# Fitting a nanobody to a Priestia DUF1433 protein

The surface this nanobody covers combines an exposed strand, neighboring loops and helices rich in leucines and acidic residues. It belongs to a DUF1433 domain-containing protein from Priestia, and the sequence shown may be just one domain.

Target: MSDQELAEQHGKKMKPAIKKLLKEQDINHFITSIHFEDDIYINPMGHIIVDGYVNNDPKYSFSADLLMTSKEVGSLSTSPELSEKFIDKDEEARLLKEAEEEDKQNSGK

Starting nanobody: DVQLQASGGGSVQAGGSLRLSCVASQNTSLFKYVGWYRQVPGSQRERVALIRGVFLFYAGSVEGRFTISRDNAKNSIYLQMNNLKPEDSAVYYCRALKKGSYWGQGTQVTVSS

The two are predicted to dock like this:
Amino acid sequence: MSDQELAEQHGKKMKPAIKKLLKEQDINHFITSIHFEDDIYINPMGHIIVDGYVNNDPKYSFSADLLMTSKEVGSLSTSPELSEKFIDKDEEARLLKEAEEEDKQNSGK
Amino acid sequence: DVQLQASGGGSVQAGGSLRLSCVASQNTSLFKYVGWYRQVPGSQRERVALIRGVFLFYAGSVEGRFTISRDNAKNSIYLQMNNLKPEDSAVYYCRALKKGSYWGQGTQVTVSS
Repeated sequence: MSDQELAEQHGKKMKPAIKKLLKEQDINHFITSIHFEDDIYINPMGHIIVDGYVNNDPKYSFSADLLMTSKEVGSLSTSPELSEKFIDKDEEARLLKEAEEEDKQNSGK
Repeated sequence: DVQLQASGGGSVQAGGSLRLSCVASQNTSLFKYVGWYRQVPGSQRERVALIRGVFLFYAGSVEGRFTISRDNAKNSIYLQMNNLKPEDSAVYYCRALKKGSYWGQGTQVTVSS
């Protein structure tokens, strides 16, 4: 098997793990469908890349970075549009307000 | 209790690069997430980049130019900032979440045209 053929085999085998990670991250239940791009490739660092998008909209894209020697996903990048769907916005807003209040106290000291 | 020490800020011309570092008092693998935020005077801190588990999130304004990374052996979080623009000028804060949220002190980044 060529390196490309082995990468394609490994990338296809890892799709269920990528789906699981996306569904676990989907705290707001935004995802209704997951599409993987057909092209599985090796990047210049030698990592296997599996790209896709959710909800039939390429704006909500993701890219998984895999190692041939690992049964785990190395990293998973999401487009800014998709990342925003994974944020607990109420918790984020509350924590930022707390930081702003601490800054006001410290500036008066 | 988590302490974070940020460094690496400075002044550069537009198009330049900087690398921010944040050293934690605990192994960074213990954090629910780690990230970088920035703030200009009079505004709320805004999220720039975040690592949560294996996921990497970036603000649209920095995607493709900034790279967040983590080195758990050094208890460190990094932000590589390339192709800097004047609108990237801000105080940058690292943040870690465990049970509570912890912030580093700010490090100033100034980008001149």

Residues are numbered sequentially along each chain, not by an antibody scheme. Every structure and every effect on binding here is computed, not measured.

Initially, the nanobody's CDR2 loop lies along the target's strand, while its framework and CDR3 meet the helix near the target's C-terminus. Each candidate mutates the nanobody and is compared with the best design so far.

## Candidate 1: Phe55→Tyr

Phe55, in CDR2, nestles among the target's Leu21, Leu22, Gln25, Leu76 and Thr78. Tyrosine is predicted to be severely damaging, and the starting design stays. The complex cannot be modelled reliably, so the new contacts are unknown, but a hydroxyl may be hard to accommodate in this largely greasy pocket.

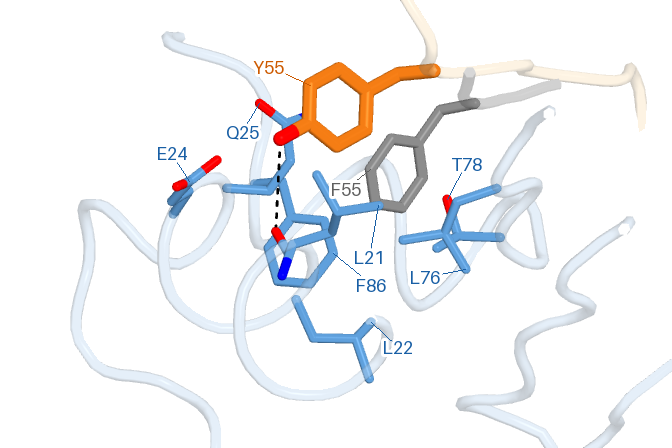
Phe55→Tyr near target Leu21, Leu22, Gln25 and Leu76, with the old side chain gray, the new one orange and target residues blue. Dashes in these pictures mark polar contacts in a single prediction; the text goes by what most predictions agree on, which may be fewer bonds.

## Candidate 2: Leu56→Arg and Tyr58→Arg

In CDR2, Leu56 rests against target Ser75 and forms backbone hydrogen bonds with Leu76 and Thr78; Tyr58 grazes target Pro80 and Ser83. The pair is predicted to diminish binding and is dropped. Arg56 only skims the strand, without those hydrogen bonds, and Arg58 brushes Pro80. Disrupted strand pairing is a plausible cause, though either mutation could contribute.

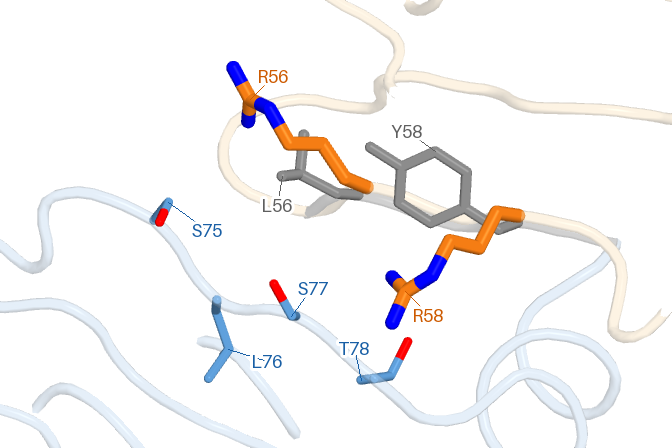
Leu56→Arg and Tyr58→Arg, with target Ser75, Leu76, Ser77 and Thr78.

## Candidate 3: Val54→Thr

Val54, also in CDR2, touches target Leu21 and pairs its backbone with Leu76. Threonine is predicted to destabilize the complex greatly, so valine stays. The backbone bond survives, but the Leu21 contact disappears, probably because a hydroxyl replaces a methyl. Elsewhere, binder Phe57 leaves target Gln25, and binder Arg47 nears the like-charged target Lys89.

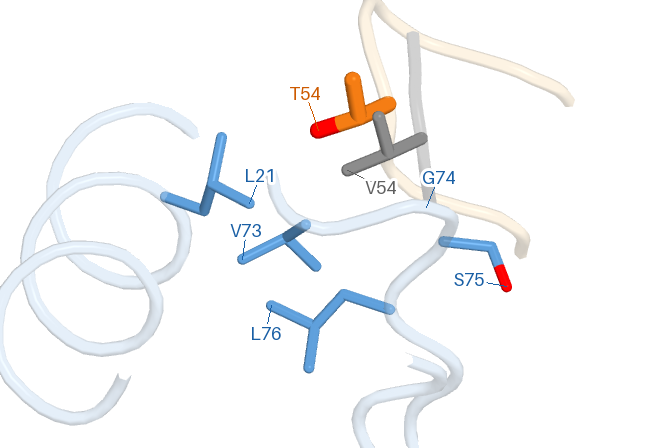
Val54→Thr beside target Leu21 and Leu76.

## Candidate 4: Arg52→Gln and Ser101→Ala

CDR2's Arg52 hydrogen-bonds to target Gln25 and the backbone of Phe86, while CDR3's Ser101 leans on target Leu95. Together the mutations are predicted to boost binding, giving a new best design so far.

Gln52 keeps only the Gln25 bond, Ala101 makes faint contact with Leu95, and binder Arg95 loses its salt bridge to target Glu92. These losses do not explain the gain, and neither mutation can be credited alone.

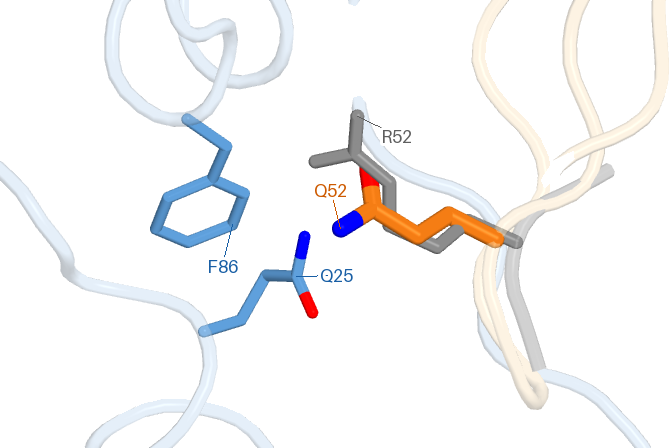
Arg52→Gln with target Gln25 and Phe86.

## Candidate 5: Phe55→Leu and Arg95→Tyr

Phe55 fills its pocket, now also touching target Phe86, and CDR3's Arg95 lies against target Leu95. The combination is predicted to be tolerated, without benefit, and is not kept.

Leu55 retains target Gln25, Leu76 and Phe86 but loses Leu21, Leu22 and Thr78; Tyr95 hardly reaches Leu95. New contacts from binder Val54 to target Gly74 and binder Leu97 to target Leu95 may compensate.

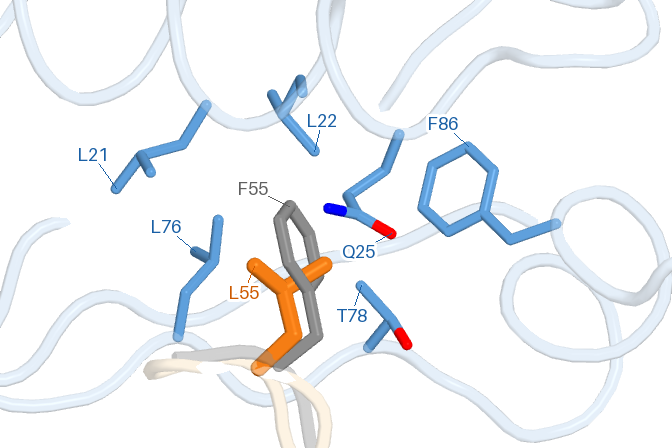
Phe55→Leu among target Leu21, Leu22, Gln25, Leu76, Thr78 and Phe86.

## Candidate 6: Tyr58→Asp

Tyr58 has only glancing contact with target Pro80 and Ser83. Aspartate is predicted to be damaging and is discarded. It grazes the same residues, but binder Glu63 loses its contact with Pro80. Perhaps the added charge, or the missing ring, unsettles this edge of the interface.

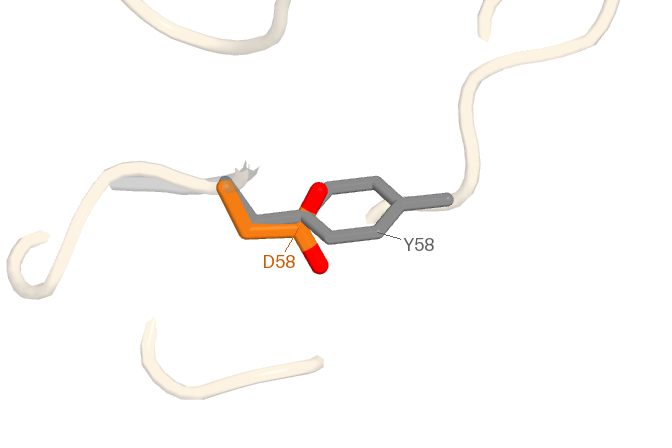
Tyr58→Asp, with no target residue close enough to draw.

## Candidate 7: Ala59→Gly

CDR2's Ala59 just brushes target Pro80. Glycine is predicted to leave binding about the same, and alanine stays. The light contact persists, suggesting that the methyl contributes little.

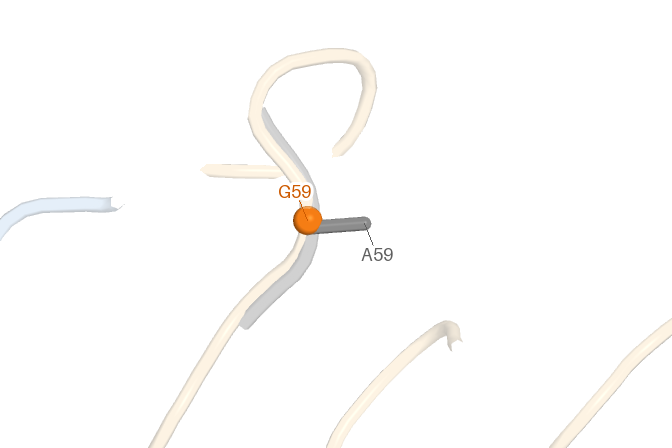
Ala59→Gly, with no target residue within drawing range.

## Candidate 8: Phe57→Asn

Phe57, in CDR2, sits against target Gln25, Ser83 and Phe86. The mutation is predicted to destabilize the complex and is set aside. Asn57 reaches only Ser83, and binder Phe55 loses Phe86 as well. A short, polar amide probably covers this partly hydrophobic patch poorly.

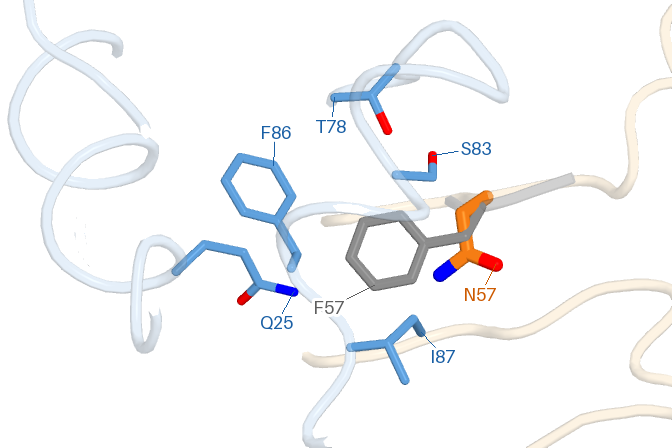
Phe57→Asn near target Gln25, Ser83, Phe86 and Ile87.

## Candidate 9: Arg95→Ser

Binder Arg95 touches target Leu95, with its original salt bridge already gone. Serine is predicted to be advantageous and joins the best design so far.

Ser95 makes no consistent target contact here, but binder Tyr37 and Trp103 now meet target Leu95, and binder Leu97 meets target Glu91. Removing a bulky side chain seems to let its neighbors close on the helix, which would also fit the lack of gain in the tyrosine-bearing candidate.

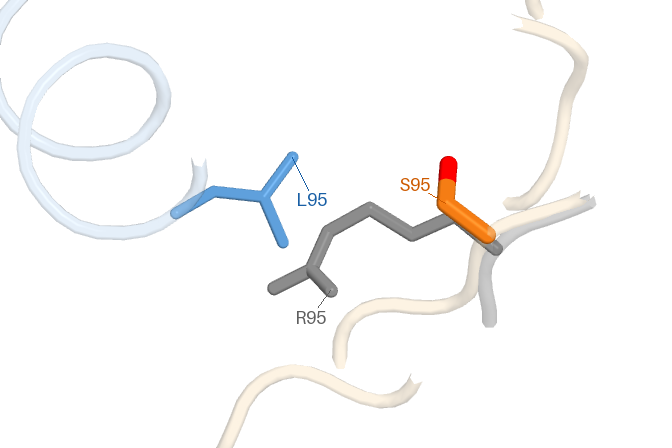
Arg95→Ser beside target Leu95.

## Candidate 10: Tyr33→Arg

CDR1's Tyr33 lightly touches target Glu92 and Leu95. Arginine is predicted to make little difference and is not adopted. It forms a salt bridge with target Glu91, while binder Gln52 loses its hydrogen bond to target Gln25. The two changes may cancel.

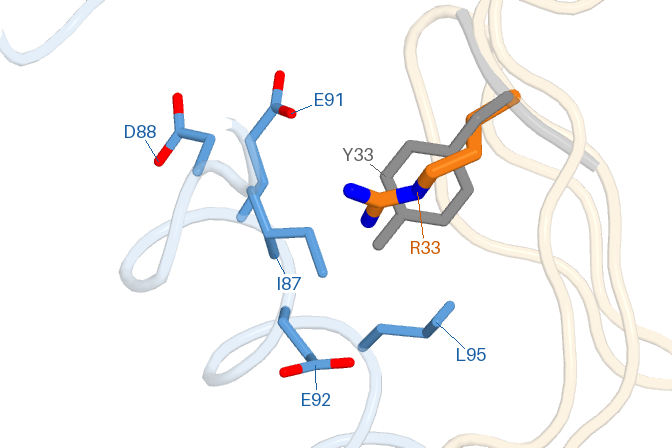
Tyr33→Arg with target Glu91, Glu92 and Leu95.

## Candidate 11: Phe57→Met

At this stage Phe57 contacts target Gln25, Ser83, Phe86 and Ile87. Methionine is predicted to stabilize the complex and is carried forward. Met57 touches just Ser83 and Ile87, so broader contact is not the explanation. A flexible hydrophobic chain may settle here more comfortably than a rigid ring.

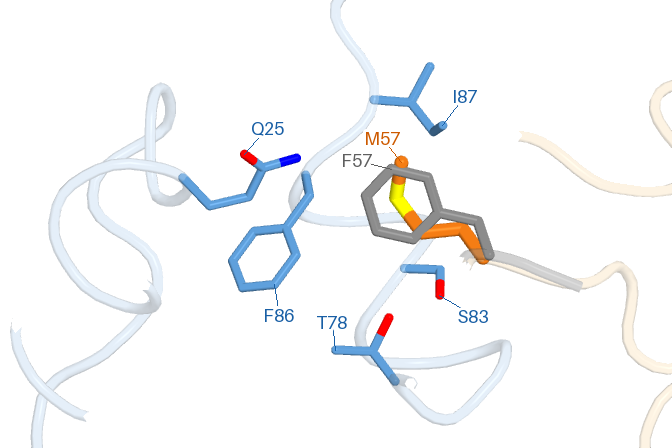
Phe57→Met near target Gln25, Ser83, Phe86 and Ile87.

## Candidate 12: Thr28→Val

Thr28, in CDR1, has no lasting contact with the target. The swap is predicted to be neutral, and threonine remains. Valine also stays clear of the target, which probably explains the indifference.

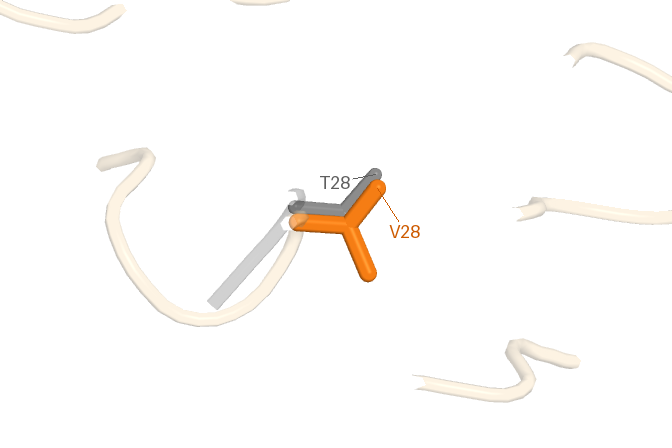
Thr28→Val, with no target residue near enough to show.

## Candidate 13: Lys99→Ser and Ala101→Ser

In CDR3, Lys99's backbone hydrogen-bonds to target Arg94, and Ala101 now rests on target Leu95 and Glu98. The pair is predicted to be tolerated, with no gain, and is left behind. Ser99 drifts out of contact, while Ser101 keeps Leu95 and hydrogen-bonds to Glu98, possibly an even trade.

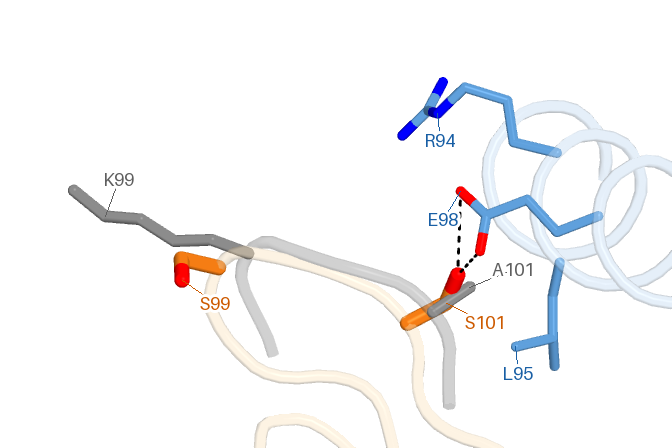
Lys99→Ser and Ala101→Ser, with target Arg94, Leu95 and Glu98.

## Candidate 14: Leu97→Asn

CDR3's Leu97 lies against target Glu91. With asparagine, predicted binding is essentially unchanged, so leucine stays.

Asn97 hydrogen-bonds to Glu91, and binder Met57 gains target Phe86. Likely offsetting this, binder Tyr37 loses target Leu95, and the hydrogen bonds from binder Lys99 to target Arg94 and binder Trp103 to the target's Leu95 backbone disappear.

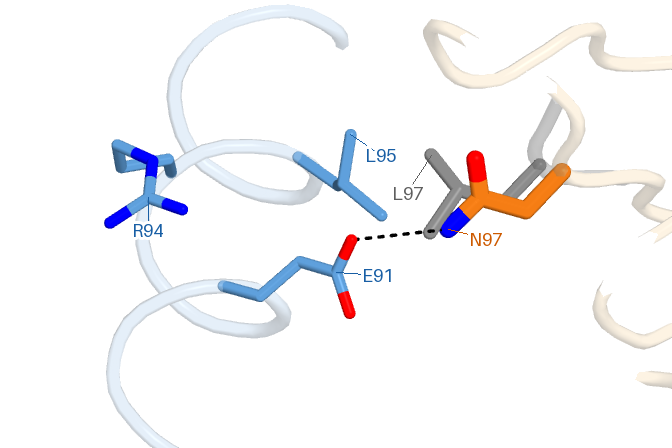
Leu97→Asn with target Glu91, Arg94 and Leu95.

## Candidate 15: Tyr102→Phe

Tyr102, in CDR3, only skims target Leu95. Removing its hydroxyl is predicted to be tolerated but brings no advantage, and tyrosine is retained. Phe102 is equally peripheral. Binder Lys99 loses its bond to target Arg94, apparently at little cost.

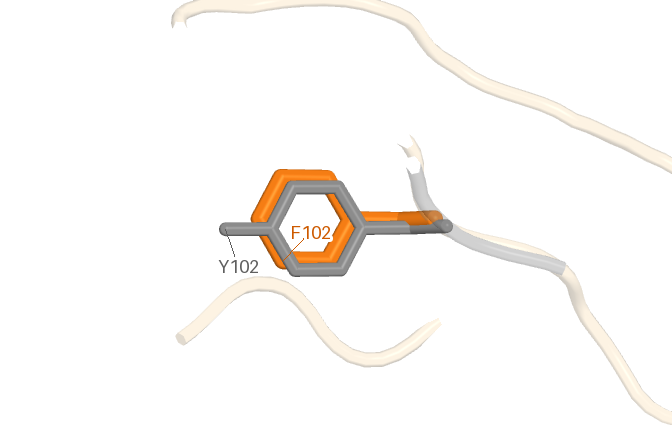
Tyr102→Phe, with no target residue close enough to appear.

## Candidate 16: Met57→Asn

Met57 rests against target Ser83 and Ile87. Asparagine is predicted to diminish binding sharply, so methionine stays. Asn57 keeps Ser83 but loses Ile87. As in candidate 8, the position seems to need hydrophobic reach.

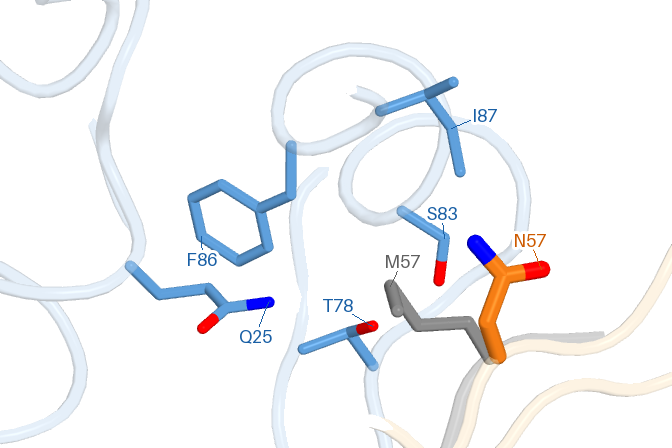
Met57→Asn near target Ser83, Phe86 and Ile87.

## Candidate 17: Val54→Ser

Val54 still touches target Leu21 and pairs with the Leu76 backbone. Serine is predicted to be damaging and is not kept. Like threonine, it preserves the backbone bond but loses Leu21, pointing to a need for a nonpolar side chain. Binder Lys99 also loses its bond to target Arg94.

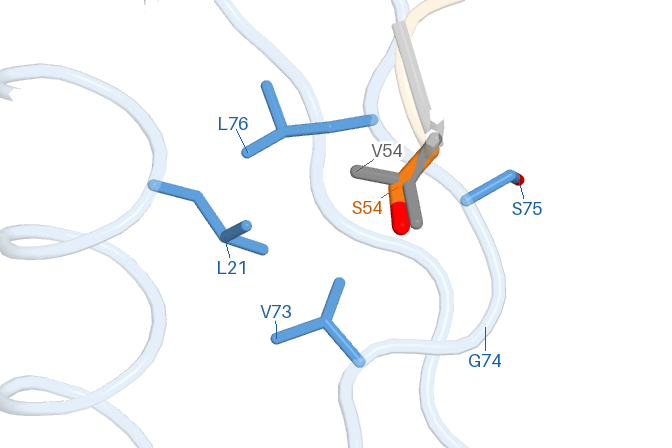
Val54→Ser beside target Leu21 and Leu76.

## What this target wants from a binder

The best design overall is candidate 11, carrying Arg52→Gln, Phe57→Met, Arg95→Ser and Ser101→Ala. It is predicted to bind far better than the start, with a confidently modelled interface.

Final nanobody: DVQLQASGGGSVQAGGSLRLSCVASQNTSLFKYVGWYRQVPGSQRERVALIQGVFLMYAGSVEGRFTISRDNAKNSIYLQMNNLKPEDSAVYYCSALKKGAYWGQGTQVTVSS

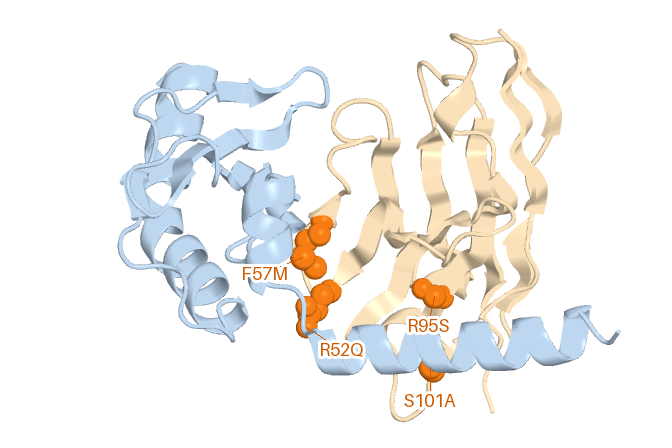
The final complex, with the target pale blue, the binder pale orange and side chains that differ from the start as orange spheres.

The predictions favor a hydrophobic CDR2 whose backbone pairs with target Leu76 and Thr78. That means Val54 against target Leu21, Phe55 in the leucine-lined pocket, Leu56 along the strand and Met57 against target Ser83 and Ile87. Gln52 supplies a hydrogen bond to target Gln25.

Along the C-terminal helix, they favor a small residue at binder position 95, apparently leaving room for binder Tyr37, Ala101 and Trp103 around target Leu95, which Ser95 also touches in the final model. Framework Arg45 forms a salt bridge with target Asp103, and Arg47 with target Glu84 and Glu92, although neither arginine was mutated.

The predictions argue against hydroxyls at binder positions 54 and 55, asparagine at 57, aspartate at 58, and arginines at 56 and 58 together. New polar bonds to target Glu91 or Glu98 bring no net predicted gain in these candidates, where each comes with contacts lost elsewhere.